Minibinder variants against an NTF2 domain-containing protein

The target was a eukaryotic NTF2 domain-containing protein: MADYEAIGKAFVDHYYLLFDTERPSLRTLYEPTSLLSFEGQQFQGVDEISTKINGLPFDQCRHLISTIDSQPSAITGGILVFVSGSLQLAGEEHPLRFSQVQLK

The starting binder had the sequence: SKKKINIEAYLELVDAKKDPYRLVVNVYDEDGNLLYEKVADTEPGDTKKEKLKGLEEVMEEALEELEEKLGIPVEIVKFPTNRQLYPEENR

Here is the predicted structure of the unmutated complex.
Amino acid sequence: MADYEAIGKAFVDHYYLLFDTERPSLRTLYEPTSLLSFEGQQFQGVDEISTKINGLPFDQCRHLISTIDSQPSAITGGILVFVSGSLQLAGEEHPLRFSQVQLK
Amino acid sequence: SKKKINIEAYLELVDAKKDPYRLVVNVYDEDGNLLYEKVADTEPGDTKKEKLKGLEEVMEEALEELEEKLGIPVEIVKFPTNRQLYPEENR
Repeated sequence: MADYEAIGKAFVDHYYLLFDTERPSLRTLYEPTSLLSFEGQQFQGVDEISTKINGLPFDQCRHLISTIDSQPSAITGGILVFVSGSLQLAGEEHPLRFSQVQLK
Repeated sequence: SKKKINIEAYLELVDAKKDPYRLVVNVYDEDGNLLYEKVADTEPGDTKKEKLKGLEEVMEEALEELEEKLGIPVEIVKFPTNRQLYPEENR
């Protein structure tokens, strides 16, 4: 099917595998314009996001991906990728929902 | 001359029980100051792909409206943006 779906899926799978297993390596995937919104706070750029992500008490977590949807964007020349799923934290009974939108 | 901007687009879940999304587009200057925001509702029953297509349309509208407000054209600088949303916004 379209290259965009394969590209989006590959990126998402790689991103969350690193997040769950080798989190400090995630900084290689961030850019100066990357944003993280966590618990109503925003973090921008490689250093701020890396500091926040590596400081999270998510030492044992797993992202379970439910959907990955990709759309080319003519306006930006990139790909809109929407991810939804759940985050399972060790010691917590109820998974948390998460979502992510990326322009690449 | 053109105004250099950065653009961000995402889907915001506003009611976790019913799963409605709003389409959000933010436009920033090079220093990170917010220049323009456009929000639109989704239609009940839209697929996530249809919502993303709508998001592209909202981006077009936001840029046209910003150019009209500024009186000059805008230029998107080559900085990809992305947004990760975690639980507080999904509750």

All structures were computer models, and every effect on binding was predicted from their interfaces rather than measured.

The binder mutation R83D was predicted to diminish binding severely relative to the starting design, which remained the reference. In strand 5, R83 had formed a backbone hydrogen bond with target V101, whereas the mutant could not be placed reliably on the target. Aspartate shortened the side chain and reversed its charge, but the original main-chain contact did not explain why this mattered.

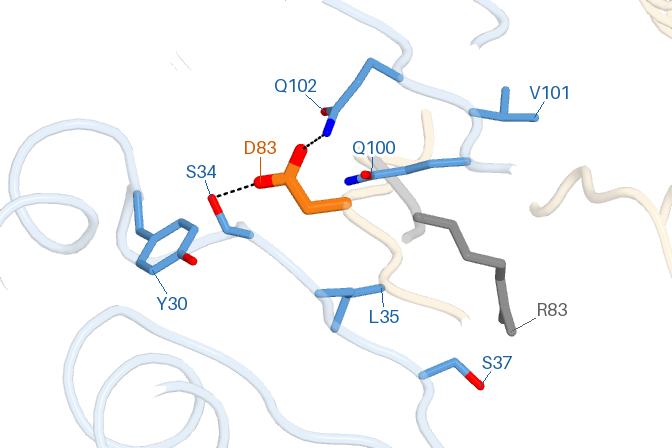
R83D with target S37, Q100, V101 and Q102, showing the old side chain in gray, the new one in orange and target residues in blue. Throughout, dashed lines are the polar contacts of just the one model drawn; only those that persist from model to model count as bonds in the text.

K48N, in helix 1, was predicted to boost binding greatly. The lysine had hydrogen-bonded to target T67 and rested against D69 and F82. Asparagine kept these contacts and added a hydrogen bond to D69, suggesting that a compact amide suited the site.

The binder also shifted, bringing its L13 against target R97, its D19 into a salt bridge with that arginine, and its K49 into a hydrogen bond with the backbone of target S70. Strand 5 changed register, so that binder N82 now paired with target V101. This mutant became the reference.

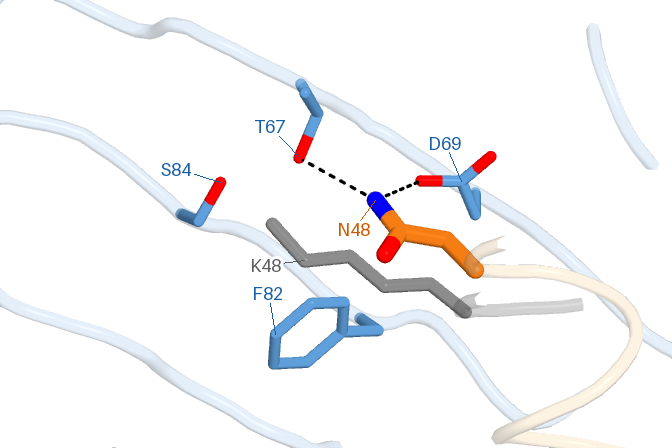
K48N with target T67, D69, F82 and S84.

Together, F79E and L85V were predicted to destabilize the complex. Binder loop residue F79 had lain against target T76, L80, V101, Q102 and L103, a largely nonpolar patch that glutamate all but left. In strand 5, valine exchanged the leucine's contacts with target E39 and L87 for a backbone bond to S99. The binder moved and formed other backbone bonds, which apparently could not offset the lost packing.

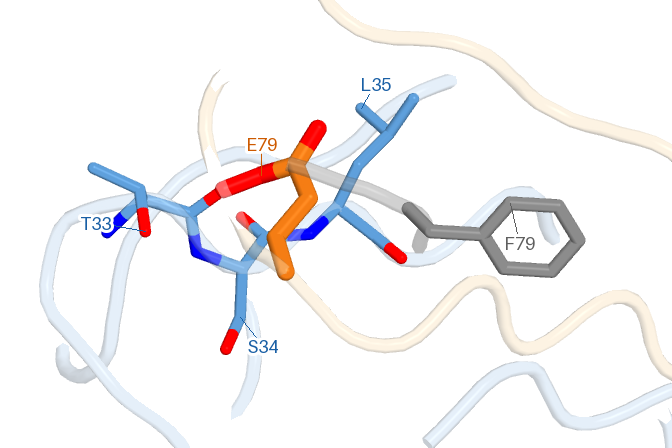
F79E near target T33, S34 and L35, with the old binder superimposed on the new pose.

The loop mutation E89D was predicted to diminish binding. The glutamate had made no persistent contact with the target, and the shorter aspartate only grazed target R97. The charge was unchanged, and the contacts offered no clear explanation.

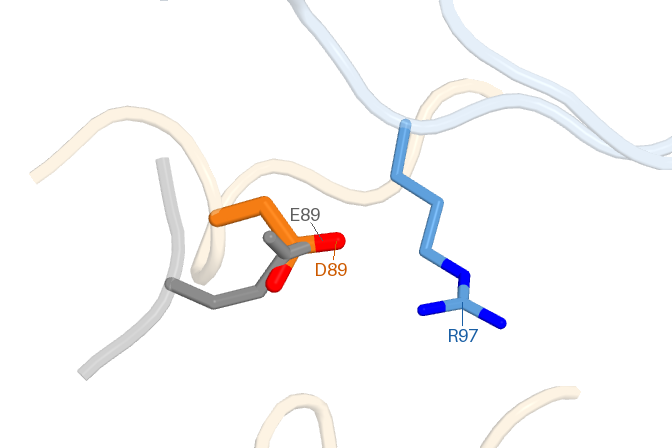
E89D with target R97.

Strong destabilization of the complex was predicted for L13V, in strand 1. Leucine had leaned on target R97, while valine merely brushed S99. Binder D19 also lost its salt bridge to R97, and binder N48 its hydrogen bond to target T67. The longer reach of leucine may have helped hold the arginine in position for the salt bridge.

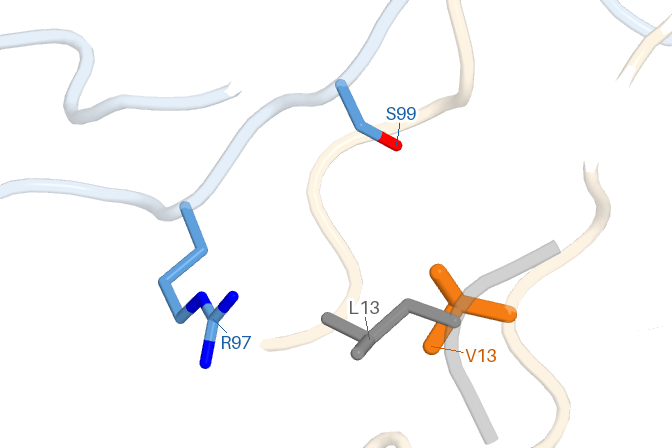
L13V with target R97 and S99.

The double mutant K49E/T81I was predicted to leave binding essentially unchanged, and the reference was retained. In helix 1, the salt bridge from K49 to target E5 gave way to a close approach of like charges. In strand 5, isoleucine preserved the threonine's backbone bonds to target L35 and S37 and its packing with L36, Q100 and Q102. Either the salt bridge contributed little, or its loss was balanced by the isoleucine or by a new backbone bond from binder L52 to target Q71.

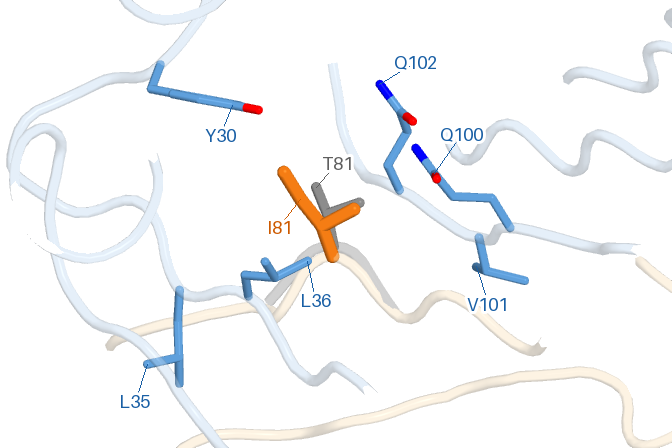
T81I with target L35, L36, Q100 and Q102.

Combining E60F with N82K was predicted to diminish binding sharply. In helix 1, phenylalanine touched target I75 as glutamate had. In strand 5, lysine lost the asparagine's backbone bond to target V101 and made only glancing contacts, while binder R83 lost its pairing with target E39. Disturbed strand pairing was a plausible cause, although neither mutation was tested alone.

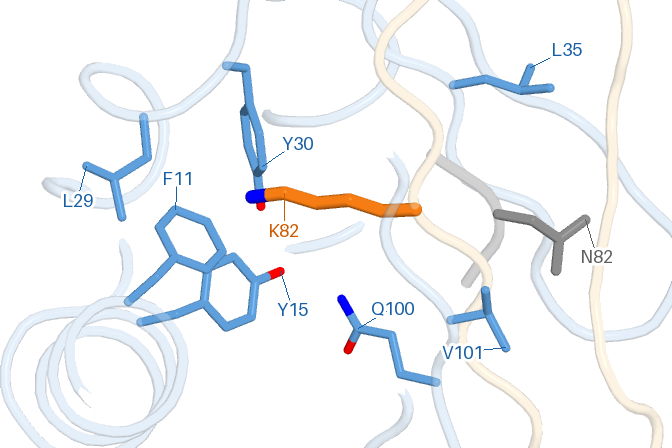
N82K near target L35, Q100 and V101, with the old binder overlaid on the new pose.

L11F with E56L was predicted to destabilize the complex greatly. In strand 1, phenylalanine kept the leucine's contact with target F82 and also reached V101. In helix 1, E56 had hydrogen-bonded to target S73 and the backbone of A74 and I75. Leucine, whose side chain cannot form such bonds, lay against target Q71 and L80 instead. The added nonpolar contacts probably could not replace this polar anchor or the salt bridge from binder D19 to target R97, which also disappeared.

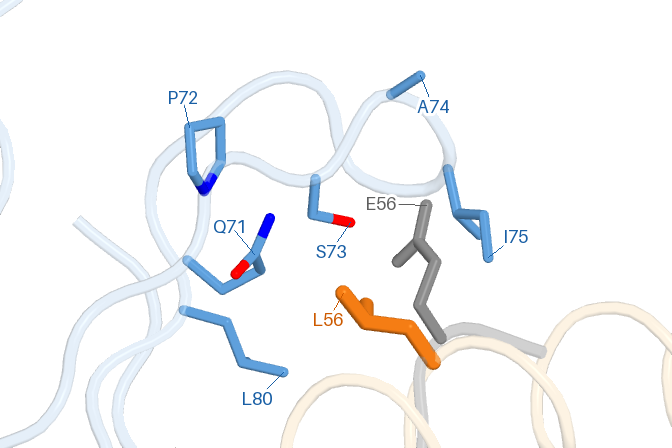
E56L with target Q71, S73, A74, I75 and L80.

P80F and R83Y were jointly predicted to stabilize the complex. The loop proline had touched only target L35, whereas phenylalanine extended across L35, L36, S37 and Q42. Tyrosine retained the arginine's backbone bonds to target S37 and E39, its hydrogen bond to H63 and its contact with F38, and it added packing against F98 and Q100. Binder M59 also met target T76. Broader coverage by the aromatic rings was the likely benefit, though their shares could not be separated. Both mutations joined K48N in the new reference.

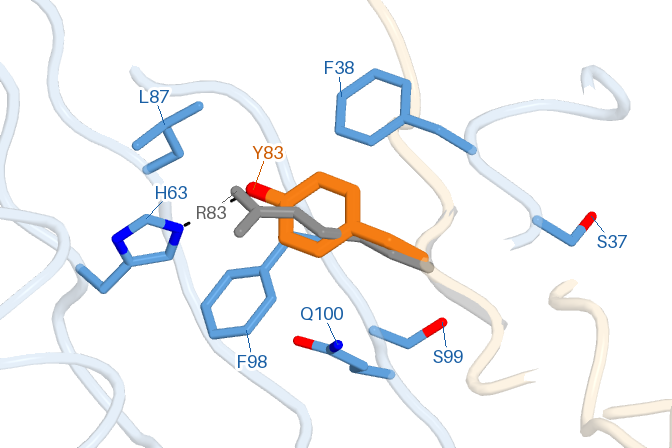
R83Y with target S37, F38, H63, F98 and Q100.

Binding was predicted to diminish steeply with E8H and N48Y. In strand 1, histidine still touched target S37 but lacked the glutamate's hydrogen bond. Tyrosine likewise lay against target T67, D69 and F82 without the asparagine's bonds to T67 and D69. Binder F79 also withdrew from target L80 and V101. At one or both mutated sites, bulk seemed a poor substitute for hydrogen bonding.

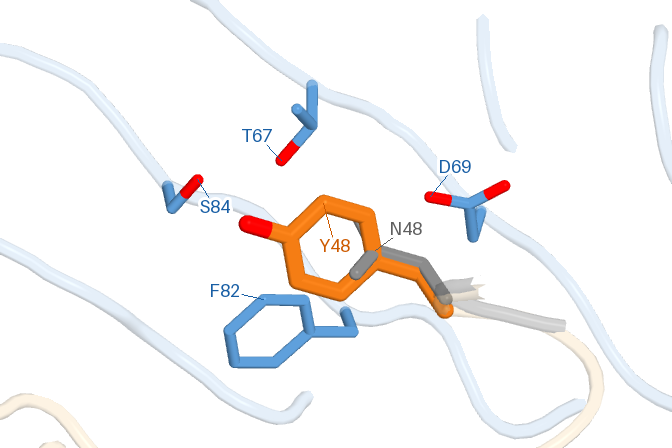
N48Y with target T67, D69, F82 and S84.

The Y28H/Y83L mutant was predicted to destabilize the complex. In strand 2, Y28 had packed against target Q42 and hydrogen-bonded to it, but histidine scarcely reached it. Leucine at binder position 83 kept contact with target F38 and Q100 while losing F98, the hydrogen bond to H63 and the backbone bond to E39. The length and hydroxyl group of tyrosine may have mattered at either site.

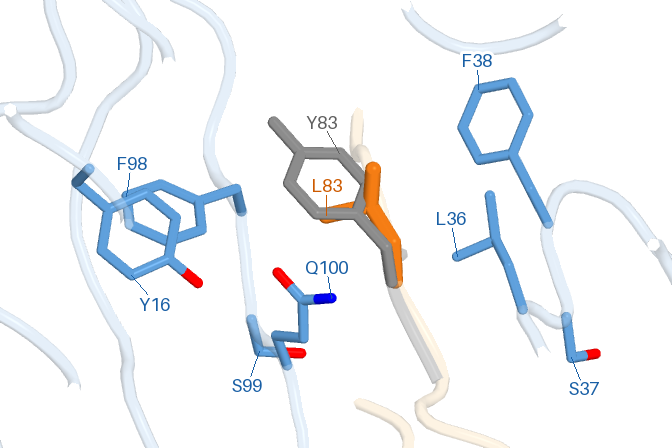
Y83L with target S37, F38, F98 and Q100.

Diminished binding was predicted for E60L with Q84F. In helix 1, leucine made less contact with target I75 than glutamate had, despite being more hydrophobic. In strand 5, phenylalanine kept the backbone bond to target S99 but gained no packing. Binder M59 lost target T76, and binder F79 lost target L80 and V101, so part of the cost may have been indirect.

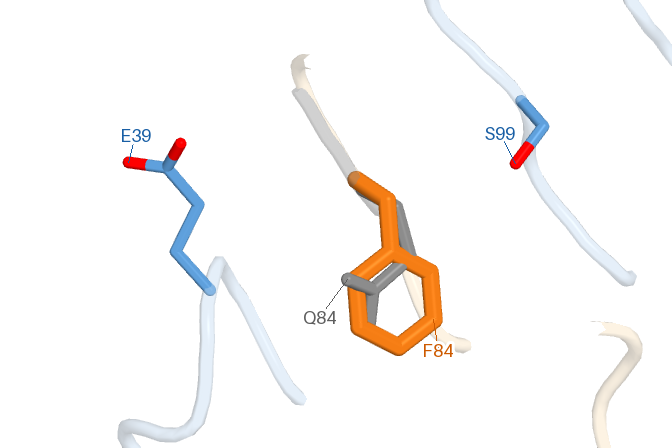
Q84F with target E39 and S99.

Pairing Y28K with M59T was predicted to destabilize the complex severely. Lysine stayed against target Q42 without the tyrosine's hydrogen bond, and threonine in helix 1 touched target I75 where methionine had reached T76. Binder F79 also lost target V101. Threonine tends to fit helices less well than methionine, which may have added to these losses, but its effect was not isolated.

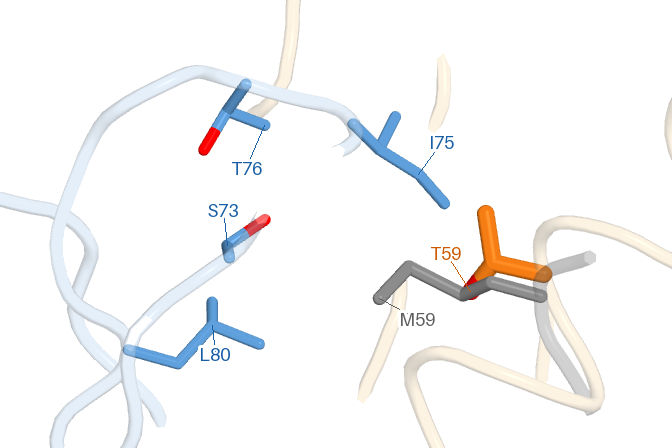
M59T with target S73, I75, T76 and L80.

L11I and Q84N together were predicted to diminish binding. Isoleucine maintained contact with target F82 and added a backbone hydrogen bond to S99, and asparagine kept the glutamine's pairing with S99. The losses lay elsewhere, as binder Y21 left target F82 and binder F79 left V101. Branching close to the backbone at position 11 may have disturbed the neighboring packing.

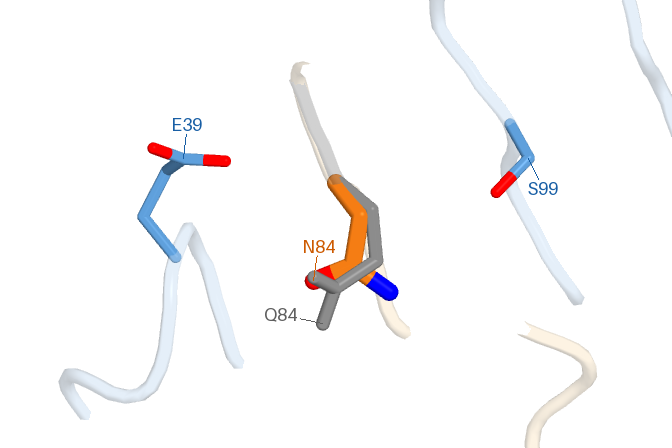
Q84N with target E39 and S99.

The complex was predicted to be destabilized by Y10F with Y21A. In strand 1, phenylalanine preserved the tyrosine's contact with target V101. In strand 2, alanine removed the ring that had rested on target F82 and made no lasting contact of its own. That lost aromatic packing was a plausible contributor, although binder F79 and L85 also gave up contacts.

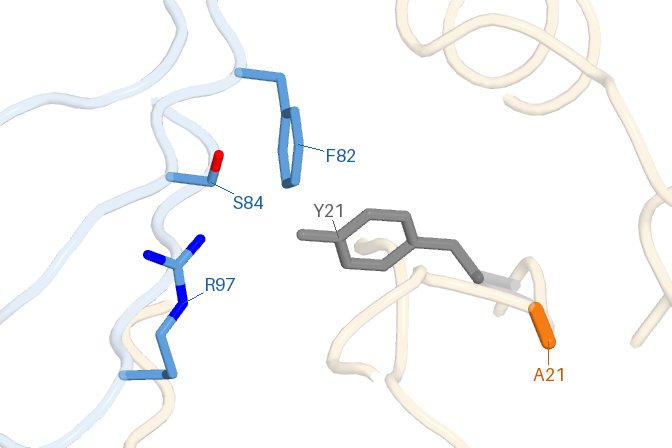
Y21A with target F82, S84 and R97.

On its own, L11V was predicted to diminish binding. Valine still touched target F82, but binder Y21 no longer did, just as in the mutant containing L11I. Valine and isoleucine both branch at the beta carbon, so the shared loss suggested that leucine's shape better allowed binder positions 11 and 21 to meet F82 together.

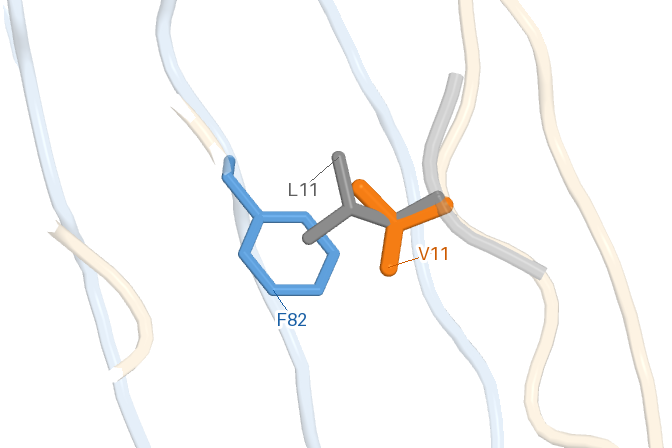
L11V with target F82.

N82D was predicted to destabilize the complex. Aspartate retained the backbone bond to target V101 and added contact with S37, but binder M59, F79 and F80 lost their contacts with target T76, V101 and S37, respectively. Because the mutant containing N82K had also fared poorly, this position may have preferred a neutral side chain to either charge.

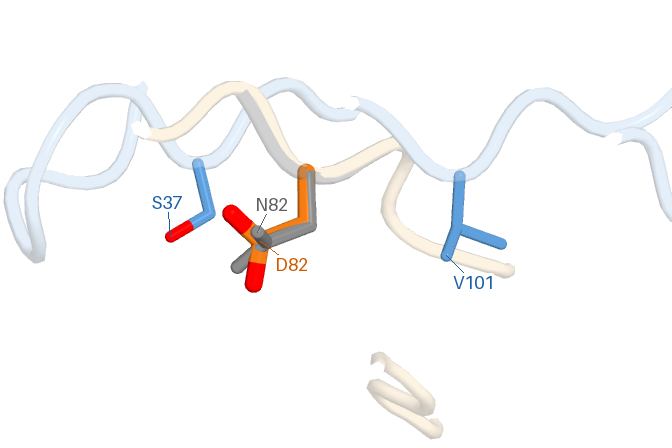
N82D with target S37 and V101.

The best design carried K48N, P80F and R83Y, which together were predicted to boost binding greatly over the start: SKKKINIEAYLELVDAKKDPYRLVVNVYDEDGNLLYEKVADTEPGDTNKEKLKGLEEVMEEALEELEEKLGIPVEIVKFFTNYQLYPEENR

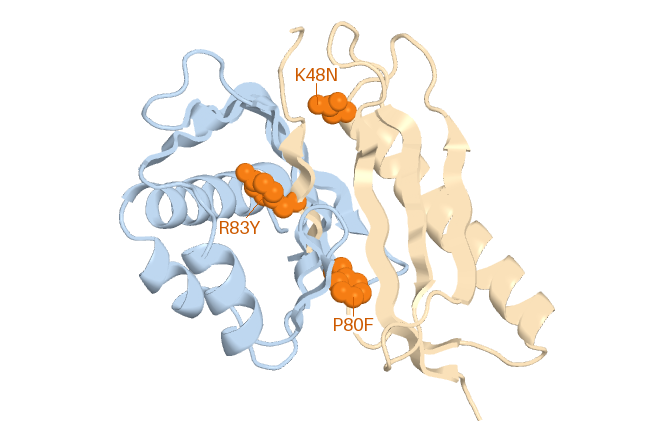
The final complex, with the target in pale blue, the binder in pale orange and the side chains that differ from the start as orange spheres.

Overall, the predictions favored a binder whose strand 5 paired through its backbone with target L35, S37 and E39, and with R97, S99 and V101. Along and beside that strand, they favored phenylalanines at binder positions 79 and 80 against largely nonpolar surface, neutral asparagine at 82, and tyrosine at 83 to reach target F38, F98 and H63. In helix 1, the preferred anchors were polar: a compact amide at 48 for target T67 and D69, and glutamate at 56 for target S73 through I75. Binder L11 and Y21 covered target F82, binder L13 and D19 held target R97, and binder Y28 and M59 reached target Q42 and T76, respectively.

The predictions disfavored aspartate at binder positions 82, 83 and 89, and valine in place of leucine at 11 or 13. With less certainty, because the evidence came from paired mutations, they also disfavored a charge at 79, smaller side chains at 21, 28 or 59, and the exchange of hydrogen-bonding groups at 48, 56 or 83 for side chains that offered only packing.